# An antibody Fv against a Burkholderia L,D-TPase domain

The binder covered a patch of strands and adjoining loops on an L,D-TPase catalytic domain-containing protein from Burkholderia. The strands offered methionine and aromatic side chains, while the loops brought glycines and charged residues.

Target sequence: MSSGARRNQQVGGKKSSAAKRIVVDLSNQRVEAFEGAARVFRFDCVTGDSEHPTDRGAFRIMQKYPTYRSRAYDVQMDYAMFFTGDGKALHQYHGPMPLSLVRMARNTVSDWFGSHGCVRLAEADAKRLYDWAPMGTVVQVS

Starting Fv: VH: QVQLVQSGAEVKKPGASVKVSCKAFGYTFTDYWMHWVRQAPGQGLEWVGWIYPPDGTTRYAQKFQGRVTMTRDTSISTAYMELSRLRSDDTAVYYCARSPVDNQERFDSWGQGTMVTVSS VL: DIQMTQSPSSVSASVGDRVTIACQASQYVQDHLNWYQQRPGKAPQLLIYAASNLQSGVPSRFSGSGSGTDFTLTINSLQPEDFATYYCQQHDFFLSTFGGGTKLEIK

The two are predicted to dock like this:
Amino acid sequence: MSSGARRNQQVGGKKSSAAKRIVVDLSNQRVEAFEGAARVFRFDCVTGDSEHPTDRGAFRIMQKYPTYRSRAYDVQMDYAMFFTGDGKALHQYHGPMPLSLVRMARNTVSDWFGSHGCVRLAEADAKRLYDWAPMGTVVQVS
Amino acid sequence: QVQLVQSGAEVKKPGASVKVSCKAFGYTFTDYWMHWVRQAPGQGLEWVGWIYPPDGTTRYAQKFQGRVTMTRDTSISTAYMELSRLRSDDTAVYYCARSPVDNQERFDSWGQGTMVTVSS
Amino acid sequence: DIQMTQSPSSVSASVGDRVTIACQASQYVQDHLNWYQQRPGKAPQLLIYAASNLQSGVPSRFSGSGSGTDFTLTINSLQPEDFATYYCQQHDFFLSTFGGGTKLEIK
């Protein structure tokens, strides 16, 4: 029978479902997603360069688009999750080069990558983060 | 039951500032965006900007950048729009309008409007 | 920036008529296009969102269609309460732009 003993075996499932947050690690070029204390995703990313940095601080996802064409920068931003008022977002990377190569070269060939301070993710990772993160999810950039 | 109640009409001289308030009733203020839209007499609608009430983040139409300030007080469910260095072509009815946090484009409830008249 | 062009600027019609109002965006806006009704002396009211979705409480004689840059509002079987000005609107996180309006008058 299944009573009593399940209290001792309960892992942070209830706790993790209560509080979602995204952590952008600028030094390691990594995005991590948390439910409470539990890390549920860890993705490689490319953030802004020295000319167009990704802002440090605490933010929230304010707007989401499954697809969005930025007219100002003429770039496709799929699985876009905007977290600053000036339009920085987490979104899918669409470049022809593998993301791993872009990560290696990002401060060397910044004009070439055109991030404008956004946090770019591989397609599968962007989709997983997008589907997981509701509006208002905390975004900590450090 | 949803209602947005705006402050009363204002008459201002060129160069002055005006601050319009919009008090929200019948819903959770921080679950909705607040927009400001103006309409000059006999003219169409013109978007001024939005504010995100949970943290006060704003975005303004380029034409108003540097002259408009949008704020809110979540303790009294009230949004504000302040427009400075007024000129005669700022004469308009100023509306507040809300949209759901998960569907920003749906301005589903509007205030009654506040007439701001700028004349020498 | 995006310009939204409505046509016609005014239209005269009779009760029972079918009226069509056009809206054209200067740039691709996908389906991020809304329609509003404004009666004289009143605030606008949302009719249609995302090009074709009818807002709750709006009569089914109103319909929207289009995508990309060309959009249409249609009123089937015009009623006396439909005499108003109609605005299209493009909106996204960065920018919102209204059309110039179409005044619908009773003939």

Numbering is sequential along each chain. Binder residues carry VH or VL, and residues without a chain label belong to the target. All structures and binding changes were computed, and none was confirmed by measurement. Each step compared one substitution with the parent, the best design up to that point.

## CDR-L3 and the aromatic strand residues

In step 1, VL F93L was predicted to be strongly detrimental to binding. The phenylalanine, in CDR-L3, lay against target M62, Q63, Y65, F82, T84 and G85, and its backbone hydrogen-bonded to Y65. The leucine variant could not be placed reliably on the target. Leucine is hydrophobic but lacks a broad, flat ring, so it probably filled this site poorly.

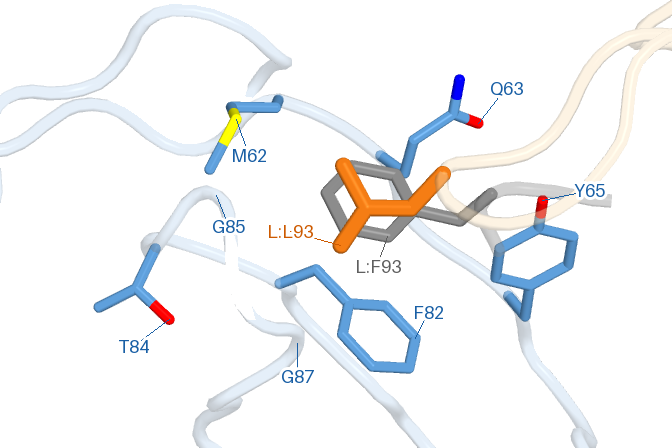
VL F93L, with the old side chain in gray, the new one in orange and target residues, including M62, Y65 and F82, in blue. In every panel, a dashed line is a polar contact in that particular model; a bond that most other predictions lack is treated as absent in the text.

For the VL D92Y variant in step 2, computed binding strength shrank sharply. This CDR-L3 aspartate rested against target Y68, hydrogen-bonded to it and formed a salt bridge with R71. Tyrosine gave no trustworthy model of the complex. It removed the charge and added bulk, either of which may have disrupted a closely fitted polar site.

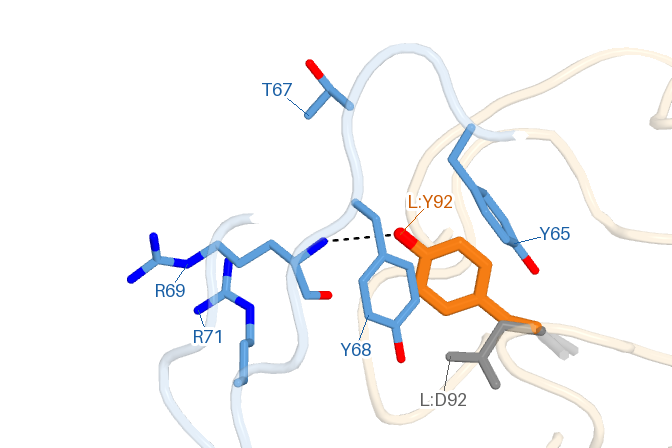
VL D92Y beside target Y65, Y68, R69 and R71.

## CDR-H3 and the target methionines

With VH V101M in step 3, the binder was expected to bind more tightly. The valine, in CDR-H3, only grazed target M62 and M135, and the methionine merely brushed M135. Elsewhere, VH Y52 gained packing against R60. The benefit may have been indirect, since the new side chain's own contacts did not explain it. This variant became the parent.

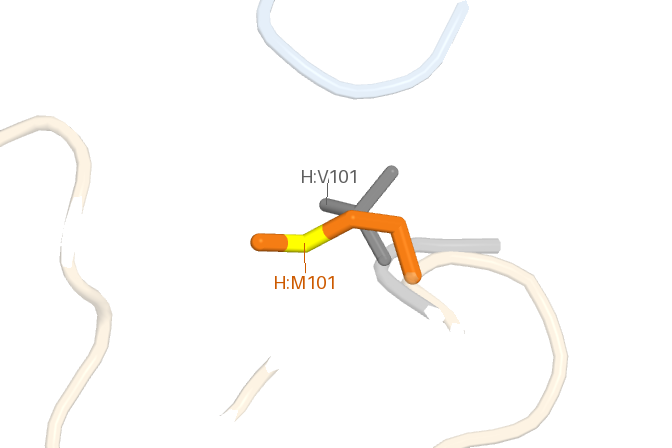
VH V101M, with no target residue close enough to be drawn.

## Polar contacts at target Y68 and G85

In step 4, the sequence containing VL D92Y, now built on the new parent, was predicted to bind far more loosely. Here the aspartate had its packing and hydrogen bond with target Y68 but no salt bridge to R71. Tyrosine again left the binding geometry uncertain, suggesting that more than the salt bridge was at stake.

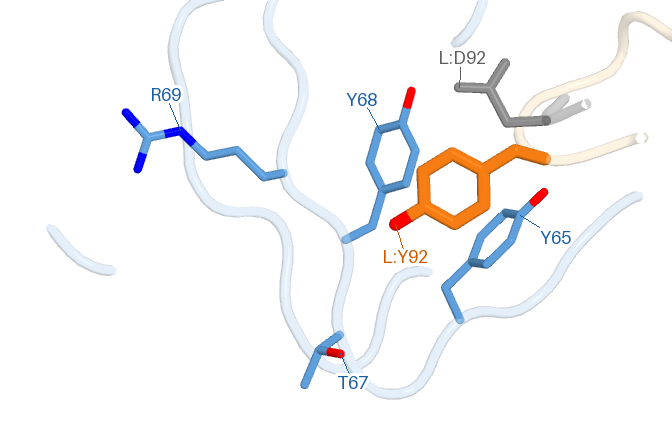
VL D92Y near target Y65, T67, Y68 and R69.

In step 5, VH R59N was modelled as detrimental. The CDR-H2 arginine donated a hydrogen bond to the backbone of target G85, which the shorter asparagine scarcely reached. The binder also shifted, with VL F93 gaining contact with T84 and losing its packing on Y65. Arginine's length or charge may have helped seat the Fv against this loop.

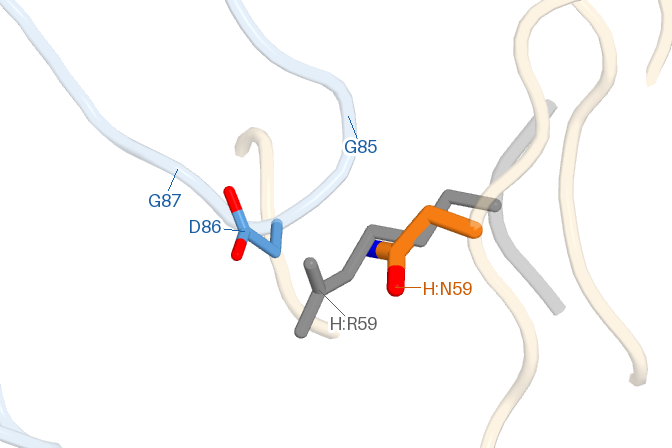
VH R59N next to target G85, D86 and G87.

## CDR-H1 and CDR-L1 over the strands

For the VH W33I variant in step 6, predicted binding strength fell steeply. The CDR-H1 tryptophan pressed against target M62, and no dependable arrangement emerged with isoleucine. Methionine's flexible, sulfur-containing chain sits well on an aromatic face, which a small branched side chain probably could not replace.

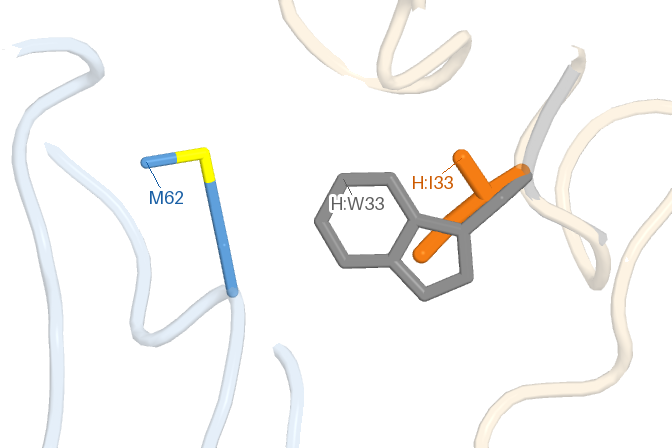
VH W33I near target M62, with the variant laid onto the parent's pose.

With VL H32F in step 7, the binder was expected to hold the target more tightly. The CDR-L1 histidine touched target Y65, whereas phenylalanine reached Y68 and R6 as well. The Fv moved, VL Q30 gained hydrogen bonds to the backbone of T67 and R69, and VH Y52 lost R60. A larger, less polar ring plausibly suited the tyrosines, although the new hydrogen bonds may also have contributed. The substitution was carried forward.

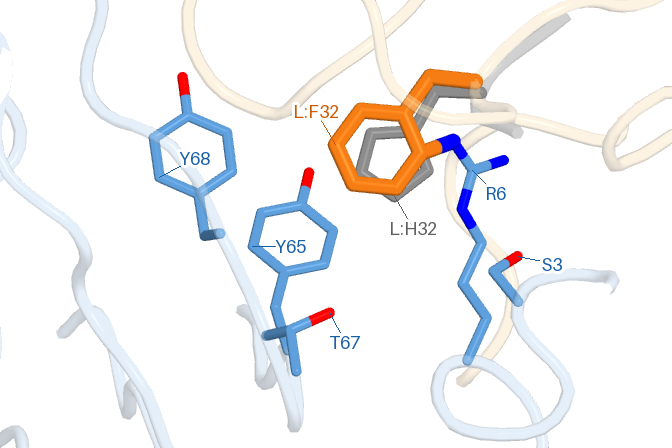
VL H32F with target R6, Y65, T67 and Y68, the old binder being laid onto the new pose.

## CDR-L3 around target Y68 and F82

In step 8, the sequence containing VL D92E bound far more loosely in the prediction. Aspartate had engaged target Y68 through packing and a hydrogen bond, and R71 through a salt bridge. Glutamate kept the negative charge, yet its complex could not be modelled with confidence. Charge alone was apparently insufficient, and one extra methylene may have misplaced the carboxylate.

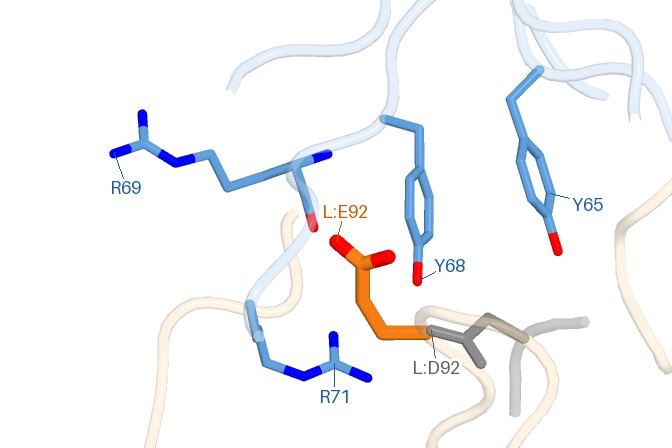
VL D92E by target Y68, R69 and R71, with the variant laid onto the parent's pose.

In step 9, VL F94L was computed to be beneficial. Phenylalanine contacted target Y68, F82 and G87, and leucine kept Y68 and F82. VH Q104 also lost its hydrogen bond to Q63, and VL F93 drew away from G85 and G87. These losses did not account for the gain, though the smaller side chain may have fitted more comfortably against the target's rings. This variant became the parent.

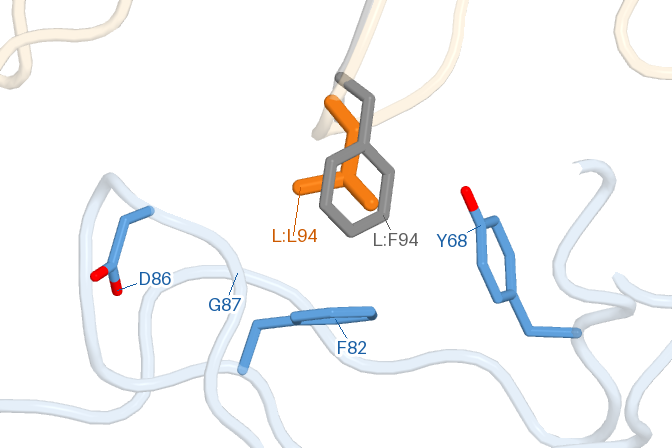
VL F94L among target Y68, F82, D86 and G87.

For the VL F93L variant in step 10, modelled binding strength dropped greatly. The parent's ring still nestled among target M62, Q63, Y65, F82 and T84, with the backbone hydrogen bond to Y65 intact. As in step 1, leucine yielded no reliable complex. The same chemical exchange thus had opposite outcomes at adjacent positions, probably because VL F93 had a broader surface to cover.

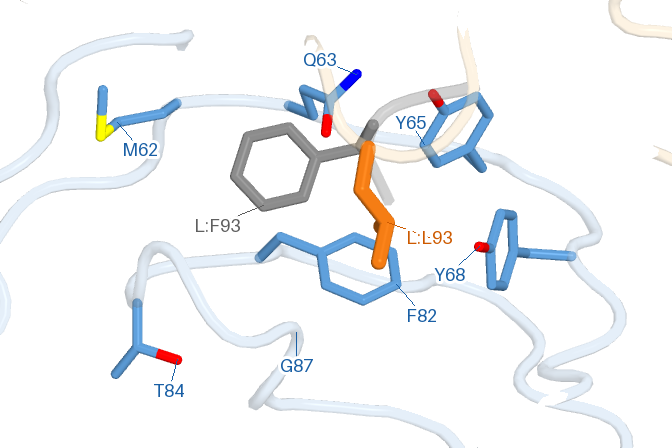
VL F93L among target M62, Q63, Y65, F82 and T84.

## CDR-H2 and the target G85 loop

With VH W50F in step 11, the binder was expected to bind much less tightly. This CDR-H2 tryptophan made only glancing contact with target M62 and G85, yet the phenylalanine variant had no well-defined placement. Such light contacts did not explain so large a loss. The indole may have supported neighbouring binder loops or the packing of VH against VL.

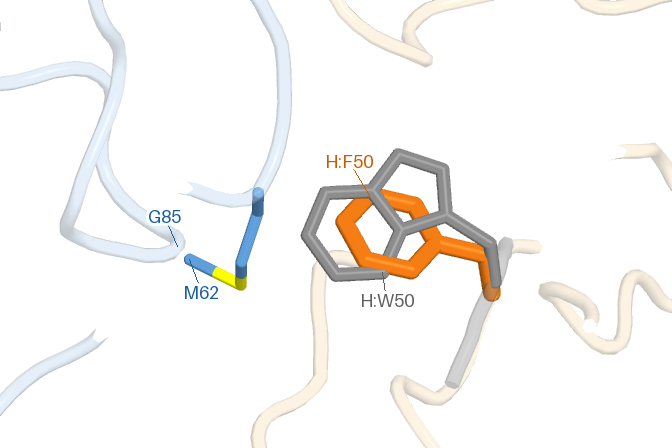
VH W50F near target M62 and G85, with the variant laid onto the parent's pose.

In step 12, the sequence containing VH R59S was predicted to bind more loosely. Serine, like arginine, hydrogen-bonded to the backbone of target G85, and VH W50 gained packing on M62, so the contacts showed no obvious deficit. Together with step 5, this suggested that arginine offered something beyond the hydrogen bond, perhaps a positive charge near target D86.

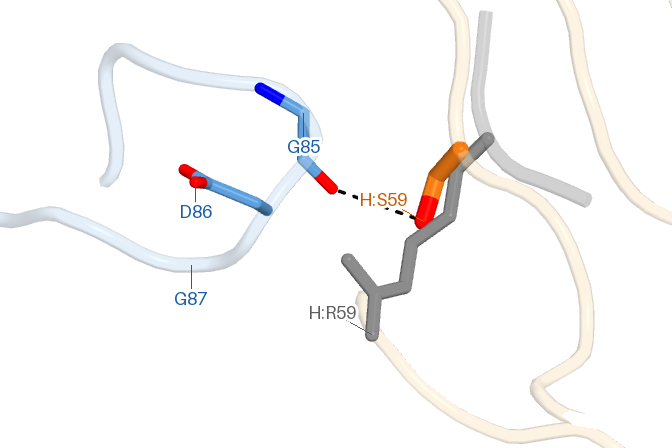
VH R59S alongside target G85, D86 and G87.

## CDR-L3 and the stretch from target Y65 to A72

In step 13, VL D92W was predicted to be highly detrimental. The parent's aspartate held target Y68 and R71 as before, while tryptophan gave no credible bound arrangement. A bulky, neutral indole cannot form the salt bridge and was probably too large for the site.

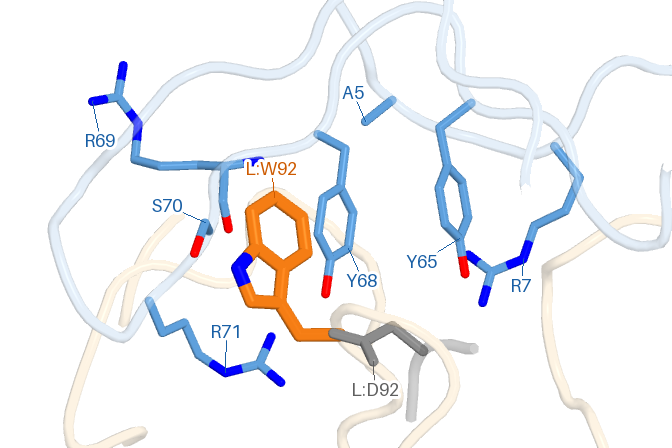
VL D92W near target Y68, R69 and R71, with the variant laid onto the parent's pose.

For the VL D92F variant in step 14, computed binding strength also shrank severely. Phenylalanine's side chain could supply neither the hydrogen bond to target Y68 nor the charge that paired with R71, and the binder's position was unresolved. Every replacement tried here was larger than aspartate, so the site appeared to favor a short carboxylate.

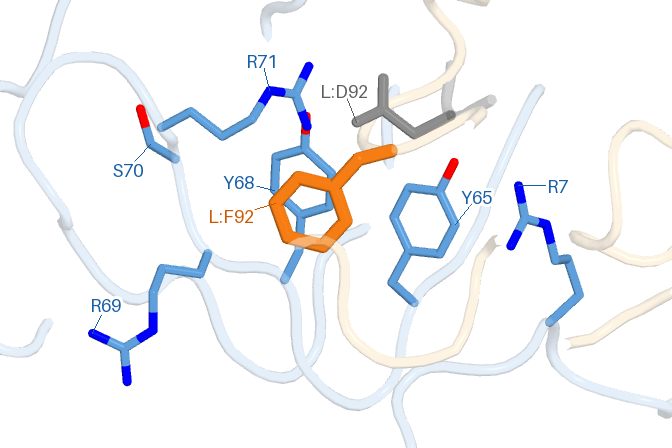
VL D92F beside target Y68, S70 and R71, with the variant laid onto the parent's pose.

With VL L95F in step 15, the binder was expected to bind about as tightly as before. The CDR-L3 leucine skimmed target R71, whereas phenylalanine settled against R71 and A72. The added contact brought no clear advantage, perhaps because packing against a flexible loop contributed little. The parent kept its leucine.

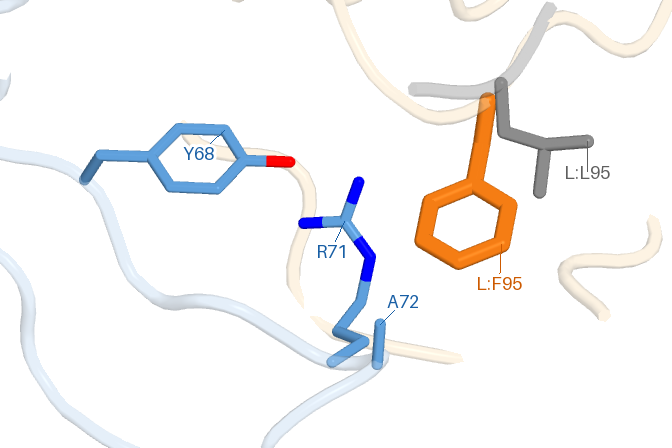
VL L95F next to target Y68, R71 and A72.

In step 16, the sequence containing VL H91W was modelled as binding more loosely. Neither side chain at this CDR-L3 position touched the target consistently. VH Q104 regained its hydrogen bond to Q63 and VL L94 reached G87, so the contacts left the decline unexplained. The larger ring may have crowded the binder's own loops, and it was not retained.

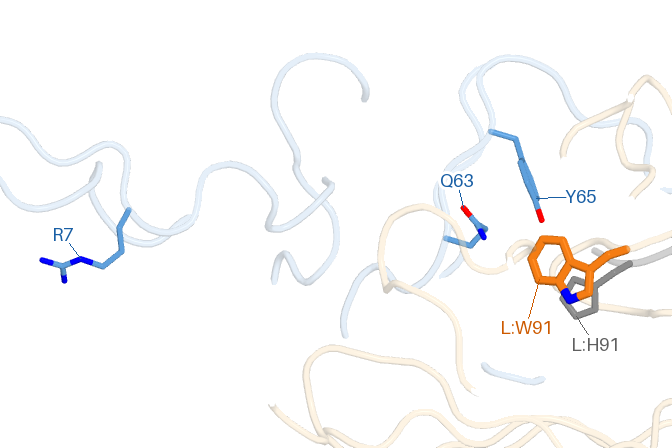
VL H91W with target R7, Q63 and Y65.

## The whole interface

The best design in the series combined VH V101M, VL H32F and VL F94L. It was predicted to bind far better than the start, and its interface was modelled with confidence.

Final Fv: VH: QVQLVQSGAEVKKPGASVKVSCKAFGYTFTDYWMHWVRQAPGQGLEWVGWIYPPDGTTRYAQKFQGRVTMTRDTSISTAYMELSRLRSDDTAVYYCARSPMDNQERFDSWGQGTMVTVSS VL: DIQMTQSPSSVSASVGDRVTIACQASQYVQDFLNWYQQRPGKAPQLLIYAASNLQSGVPSRFSGSGSGTDFTLTINSLQPEDFATYYCQQHDFLLSTFGGGTKLEIK

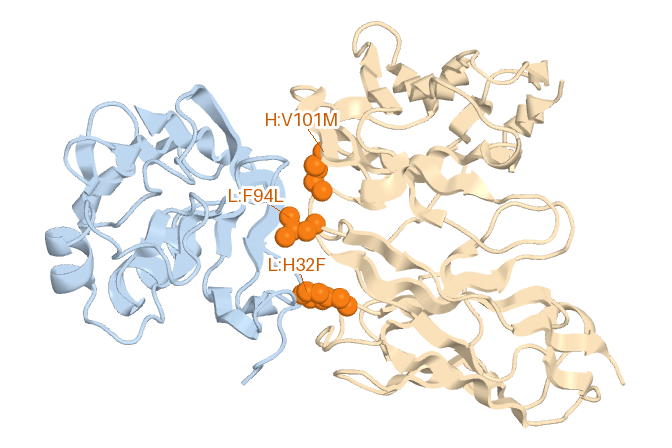
The final complex, with the target in pale blue, the binder in pale orange and the side chains that differ from the start as orange spheres.

The predictions favored an interface centred on CDR-L3. It called for a short, acidic aspartate at VL 92 facing target Y68 and R71, a phenylalanine ring at VL 93 amid M62, Y65 and F82, and the smaller leucine at VL 94 against Y68 and F82. In CDR-L1, phenylalanine at VL 32 covered Y65 and Y68, accompanied by hydrogen bonds from VL Q30 to the target backbone.

On the heavy chain, the models favored tryptophan at VH 33, which shared target M62 with VH Y52 and VH T57, and arginine at VH 59 by the G85 loop. They also preferred tryptophan at VH 50 and methionine at VH 101, despite little direct contact.

The changes to avoid, by these predictions, were longer or aromatic side chains at VL 92, tryptophan at VL 91, and smaller side chains at VL 93, VH 33, VH 50 or VH 59. An added ring at VL 95 made little difference. This surface appeared to reward a close match of shape and chemistry more than extra contact.